The target was the bacterial endoribonuclease YbeY.

Target sequence: MSAKTGLTLTVQYAVNKSGLPGRQLFVKWAQVALQKPAEVTIRLVDQQEGEILNRQFRGKQTATNVLTFVYENGSSIRGDIALCVPIIYTESVQQQKNLKAHYAHLTVHGLLHLQGYDHLNDVEAVAMEALEIDILARLGFNNPYDVV

Starting binder sequence: MKESREVLRVLLKIYRALFGDDSDDDGRPSETIDFSGLSKESKEFLDELFKKHGLPPYRELAEFFYEAVKSDPEALEEFKRKMKEMIKELQ

All structures and changes in binding were computed predictions, and none was confirmed by measurement.

The first variant combined Phe19Thr, Glu31Asn, Lys43Tyr and Tyr66Asn. On the target, Phe19 had grazed Gln56, Glu31 had paired its backbone with Val66 and Thr68, Lys43 had hydrogen-bonded to the Tyr71 backbone, and Tyr66 had rested against Arg43 and Ala82. The variant showed greatly reduced predicted binding, so the starting design remained the reference. No reliable complex emerged, and no single edit could be blamed.

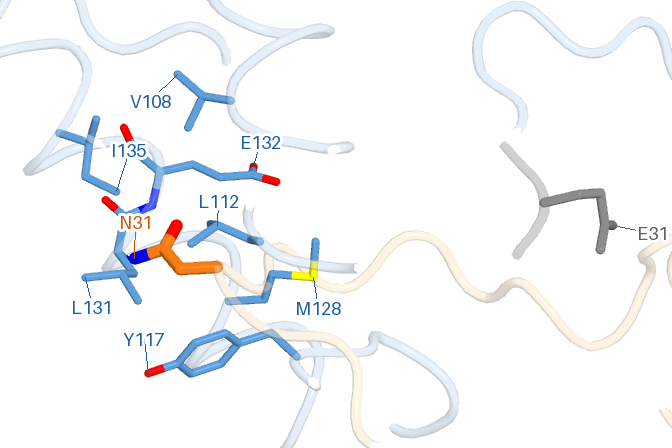
Glu31Asn overlaid on the earlier pose near target Leu112, Tyr117 and Met128, with the old side chain gray, the new one orange and target residues blue. Dashes in these pictures mark polar contacts in a single prediction; only those that persist from model to model count as bonds in the text.

Asp34Asn, Ala62Val, Phe65Ser and Tyr66Ile came next. Asp34, in the binder's strand, had touched target Val70; in its third helix, Ala62 had contacted target Phe69, Tyr71 and Asp80, and Phe65 target Leu53 and Phe69. After these edits, predicted affinity fell far below the reference. The binder shifted, Ser65 made no lasting contact, and Val62 and Ile66 reached target Leu53. Removing two aromatic rings may have spoiled the helix's fit.

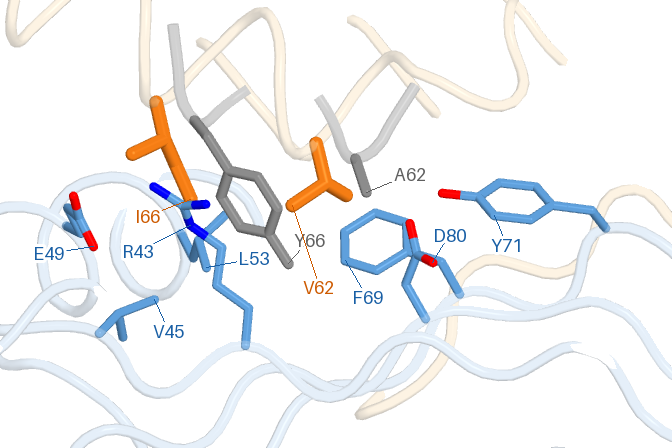
Tyr66Ile and Ala62Val with target Arg43, Glu49, Leu53 and Phe69.

Asp34Thr alone replaced the strand residue lying against target Val70. With it, the binder appeared to bind much less tightly in the prediction, and no dependable pose was found. Threonine usually suits strands, and the contacts did not explain the result.

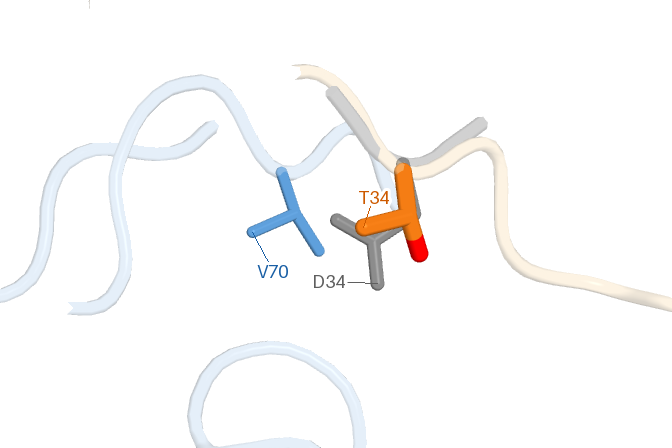
Asp34Thr beside target Val70.

Ala17Met, Phe19His, Ser30Gly and Ile33Met were combined. Ala17 and Phe19 had only brushed the target. In the strand, Ser30 had touched target Val66 and hydrogen-bonded to His109, while Ile33 had paired with target Thr68 and Val70 and leaned on Phe69. The variant was expected to bind more weakly than the reference. Met33 kept those contacts, but Gly30 lacked the His109 bond, and binder Pro29 lost its backbone bond to target Asn65. A flexible glycine may have loosened this end of the strand.

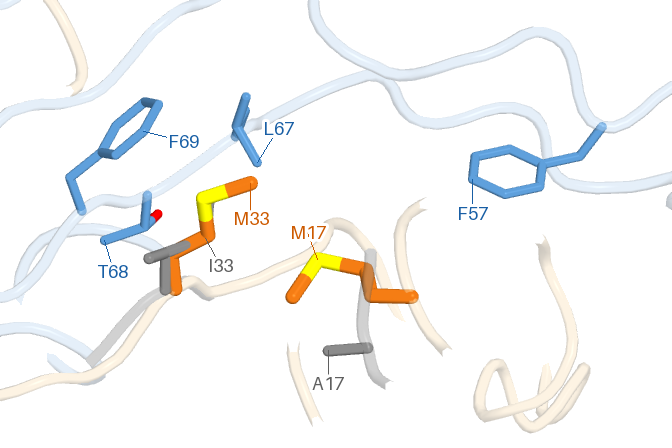
Ile33Met and Ala17Met with target Phe57, Leu67, Thr68 and Phe69.

Tyr66Arg exchanged the ring resting on target Arg43 and Ala82 for a positive side chain. The variant showed sharply reduced predicted binding. Arg66 formed a salt bridge with target Glu49 but sat near the like-charged Arg43. The binder moved, losing backbone bonds to target Asn65 and Val66. Lost ring packing and charge repulsion probably outweighed the new bridge.

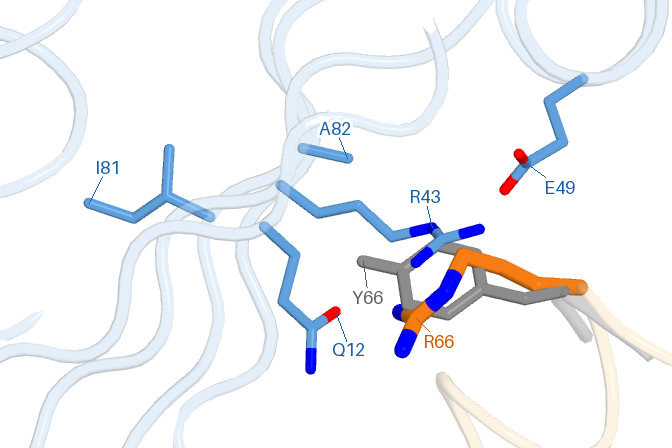
Tyr66Arg with target Arg43, Glu49 and Ala82.

Lys80Arg altered a residue in the binder's fourth helix that had no persistent target contact. After this edit, the binder showed a predicted gain in affinity and became the reference. Arg80 made no stable contact either, but binder Tyr66 gained packing against target Val45 and Phe69, while binder Val69 left target Ile52. Any benefit was probably indirect.

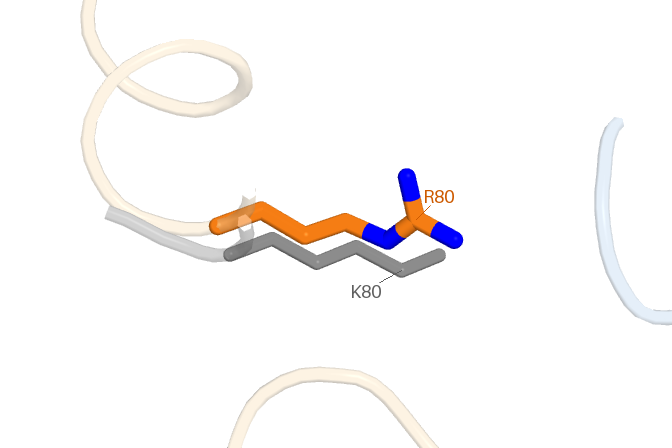
Lys80Arg with the old binder overlaid on the new pose and no target residue near enough to draw.

Ile33Leu changed the strand residue that now touched target Leu67 and Phe69 and paired with Thr68 and Val70. With it, the binder appeared to bind about as tightly in the model, and the reference was kept. Leu33 preserved these contacts, as might be expected of an equally large hydrophobic residue, and binder Glu31 gained a salt bridge to target Arg55.

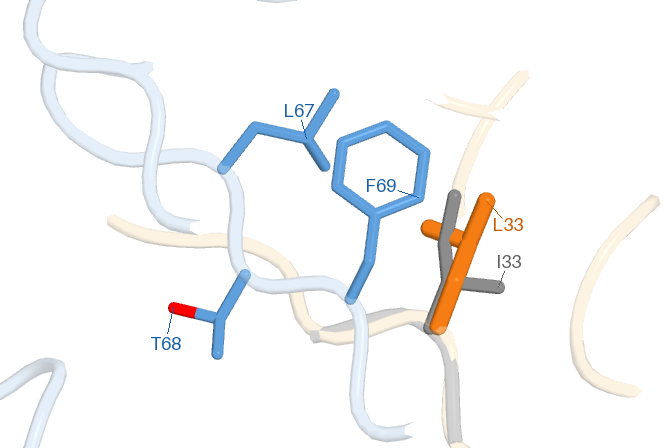
Ile33Leu with target Leu67, Thr68 and Phe69.

Tyr58Gly removed a binder loop side chain that had lain against target Tyr71. The variant was predicted to bind far more weakly than the reference. Gly58 made no lasting contact, and neighboring Arg59 lost its salt bridge to target Glu72. The ring probably both covered Tyr71 and steadied the loop.

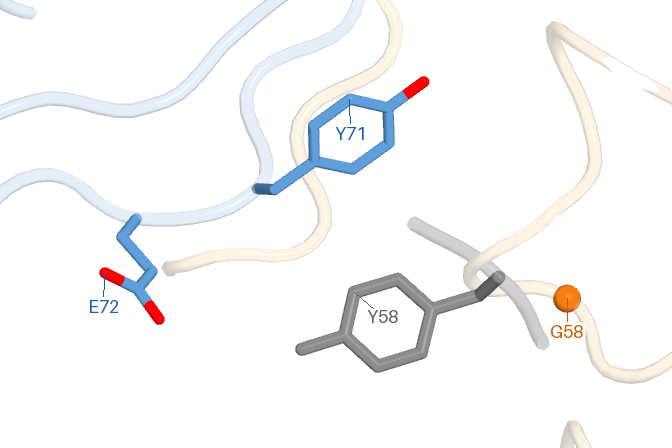
Tyr58Gly with target Tyr71 and Glu72.

Ser30Asp, Leu61Asp, Tyr66Trp and Lys70Leu followed. On the target, Ser30 had bonded to His109, Leu61 had touched Phe69, Tyr66 had contacted Val45, Gln47, Phe69 and Ala82, and Lys70 had grazed Glu49. The variant showed greatly reduced predicted binding. The pose shifted and neither aspartate engaged the target, although Trp66 contacted target Phe69 and Tyr71, and Leu70 reached Glu49. Placing a charge beside the hydrophobic Phe69 was one plausible cost.

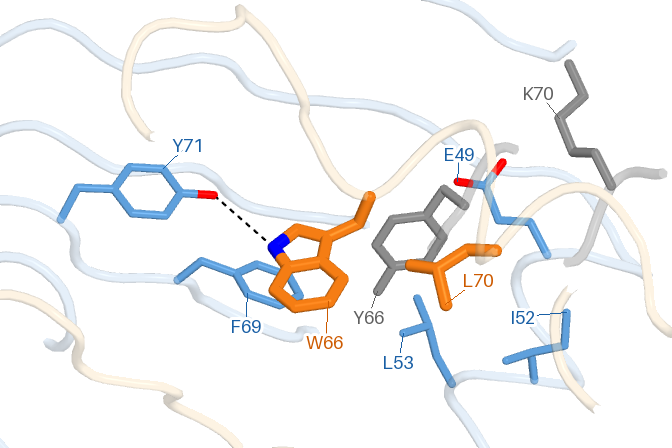
Tyr66Trp and Lys70Leu, with the old binder overlaid on the new pose, near target Glu49, Phe69 and Tyr71.

Asp26His changed a binder loop residue with no regular target contact. After the edit, predicted affinity was roughly level with the reference, which was retained. His26 also stayed clear of the target, which probably explained the tolerance.

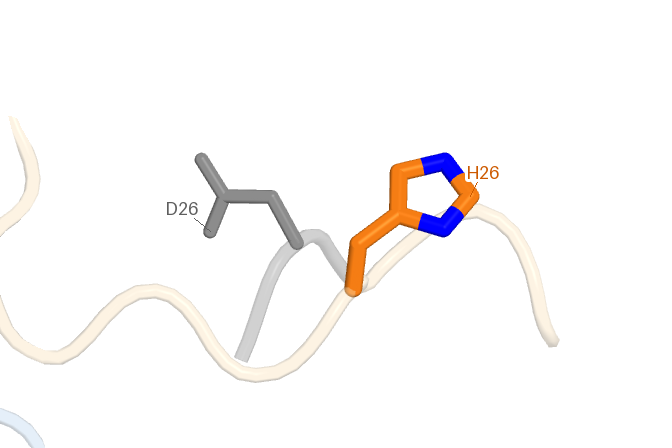
Asp26His with the old binder overlaid on the new pose and no target residue within drawing range.

Pro29Ser, Thr32Val, Ala62Gly and Phe65Tyr were made together. On the target, Pro29 had paired with Asn65, Thr32 had touched Thr68, Ala62 had contacted Phe69, Asp80 and Tyr71, and Phe65 had skimmed Gln47 and Leu67. With these edits, the binder appeared to bind more tightly in the prediction, and all four entered the reference. Ser29 added a hydrogen bond to target Asn65, Val32 extended its packing to His113, and Tyr65 settled against Leu67. Gly62 kept only its backbone bond to target Tyr71, and binder Asp25 gained a bond to the target's Gln61 backbone. Added bonding and closer packing may both have helped, but no edit was isolated.

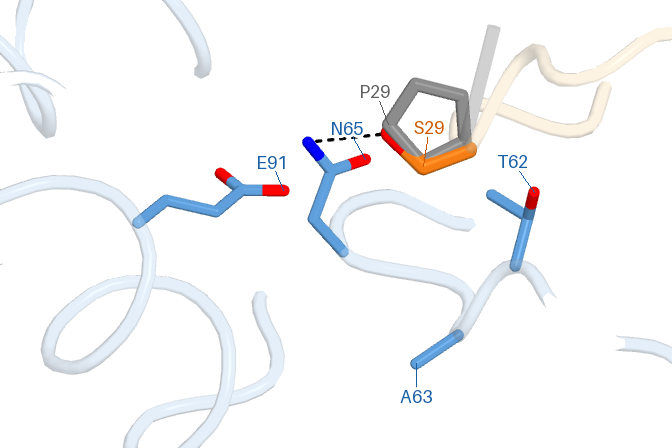
Pro29Ser with target Thr62, Ala63, Asn65 and Glu91.

Asp34Tyr placed a large ring at the strand position touching target Val70. The variant was expected to bind much more weakly than the reference. Tyr34 hydrogen-bonded to target His113 and Asp118, but the binder shifted and lost bonds to target Lys60, Gln61 and His119. Since threonine had also fared poorly, bulk alone was an unlikely explanation; aspartate's charge or shape may have mattered.

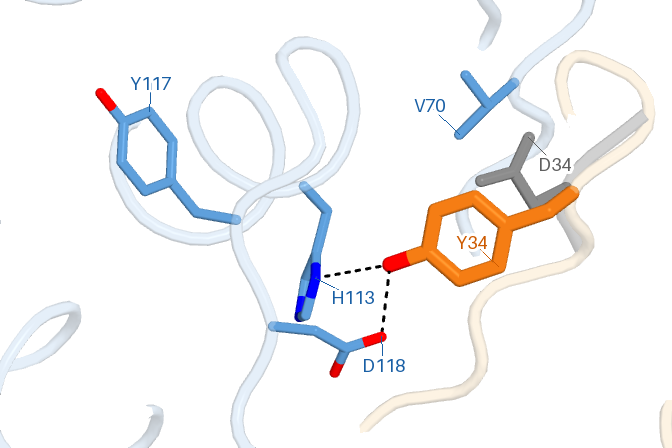
Asp34Tyr with target Val70, His113, Tyr117 and Asp118.

Ala17Glu, Phe19Glu, Gly20Trp and Leu76Arg were then combined. Phe19 had grazed target Arg58, and the Gly20 backbone had bonded to it; Ala17 and Leu76 had no sustained contact. The variant showed strongly reduced predicted binding. Neither glutamate found a partner. Trp20 lay against target Gln47, Glu51 and Arg55, and Arg76 formed a salt bridge with Glu51, but the pose moved and bonds to target Lys60, Gln61 and His119 again disappeared. Tryptophan's bulk may have displaced the loop.

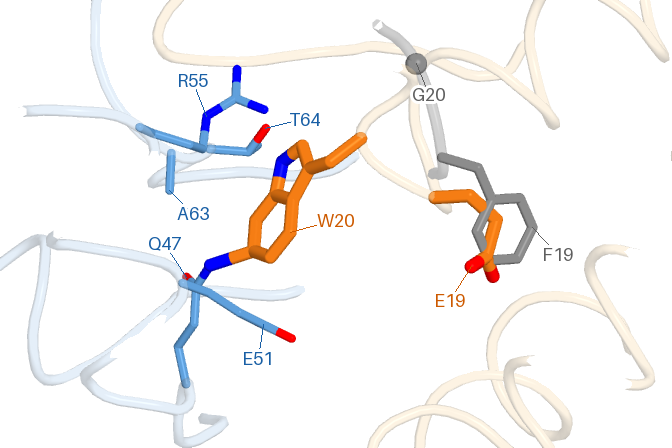
Gly20Trp and Phe19Glu, with the old binder overlaid on the new pose, near target Gln47, Glu51 and Arg55.

The next variant carried Asp22Pro, Ile33Val, Tyr58Arg and Arg59Glu. Asp22 had skimmed the target around Gly59, Ile33 had touched target Leu67 and Phe69, and Tyr58 had covered target Tyr71. Arg59 had paired with target Glu72 while lying near Arg78. After these edits, the binder showed a large predicted loss in affinity. Pro22 touched target Arg58, and the new binder Arg58 and Glu59 formed salt bridges with target Glu72 and Arg78, respectively. However, Val33 no longer reached Leu67 and position 58 left Tyr71, suggesting that the bridges could not replace lost packing.

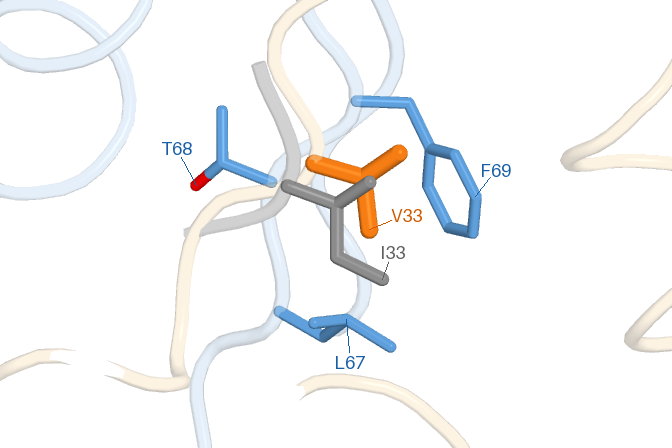
Ile33Val with target Leu67, Thr68 and Phe69.

Ile33Leu, at the residue resting on target Leu67 and Phe69, was repeated in the current reference. With it, the binder appeared to bind less tightly in the model. Leu33 again kept its packing and backbone bonds, so the contacts did not explain the difference from the earlier result. Tolerance of leucine may have depended on intervening edits such as the adjacent Thr32Val.

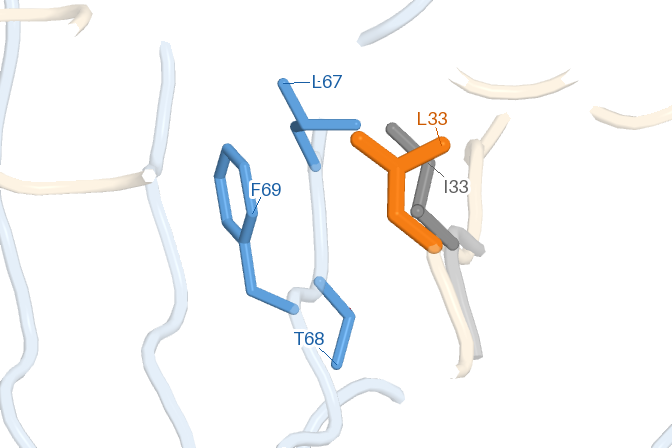
Ile33Leu in the updated binder, with target Leu67, Thr68 and Phe69.

Arg28Met, Tyr65Asp, Tyr66Ser and Lys70Met were tested together. On the target, Arg28 had hydrogen-bonded to His119, Tyr65 had touched Leu67, Tyr66 had covered Arg43, Val45, Leu67 and Ala82, and Lys70 had brushed Gln48. The variant was predicted to bind far more weakly than the reference. Met28 moved to target Leu106 and His109, and Met70 reached Val45 and Asp46. Asp65 lay against target Phe69, while Ser66 only grazed Val45 and Ala82. Small polar residues probably covered this largely hydrophobic surface poorly.

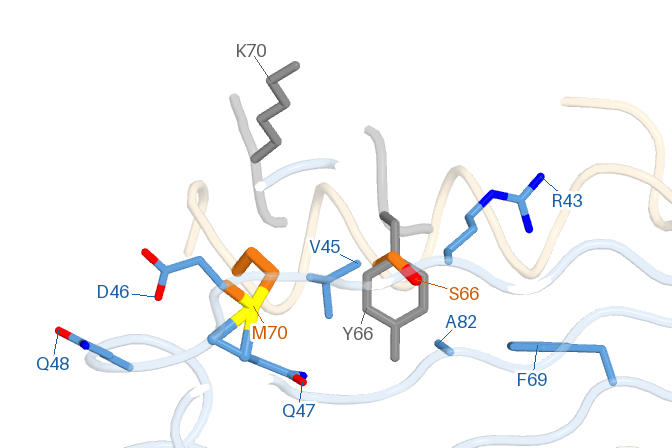
Tyr66Ser and Lys70Met with target Arg43, Val45, Asp46 and Ala82.

The best design carried Pro29Ser, Thr32Val, Ala62Gly, Phe65Tyr and Lys80Arg, and was predicted to bind far better than the start. In its confidently modelled complex, binder Arg80 rested against target Phe57.

Final binder sequence: MKESREVLRVLLKIYRALFGDDSDDDGRSSEVIDFSGLSKESKEFLDELFKKHGLPPYRELGEFYYEAVKSDPEALEEFRRKMKEMIKELQ

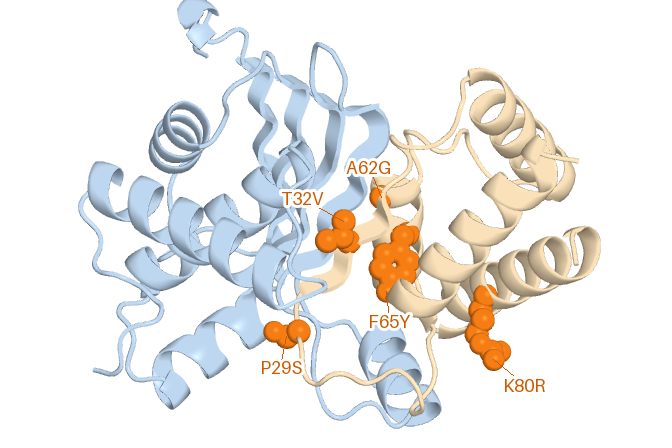
The final complex, with the target pale blue, the binder pale orange and side chains differing from the start as orange spheres.

Overall, the predictions favored backbone pairing of binder residues 29 to 35 with the target stretch from Asn65 to Val70. Along this edge, they favored Ser29 and Ser30 for hydrogen bonds to target Asn65 and His109, hydrophobic Val32 against Thr68 and His113, Ile33 against Leu67 and Phe69, and aspartate at binder position 34. Beside it, they favored aromatic and hydrophobic cover: binder Tyr58 on target Tyr71, Leu61 on Phe69, Tyr65 on Leu67, and Tyr66 across Arg43, Val45 and Ala82, with a small residue at binder position 62. Single edits supported Asp34, Tyr58, Tyr66, Arg80 and, less consistently, Ile33; the other preferences rested on combined edits. The predictions argued against trading these rings for small or charged residues, placing a positive charge beside target Arg43, and adding contacts at the cost of shifting the binder's pose.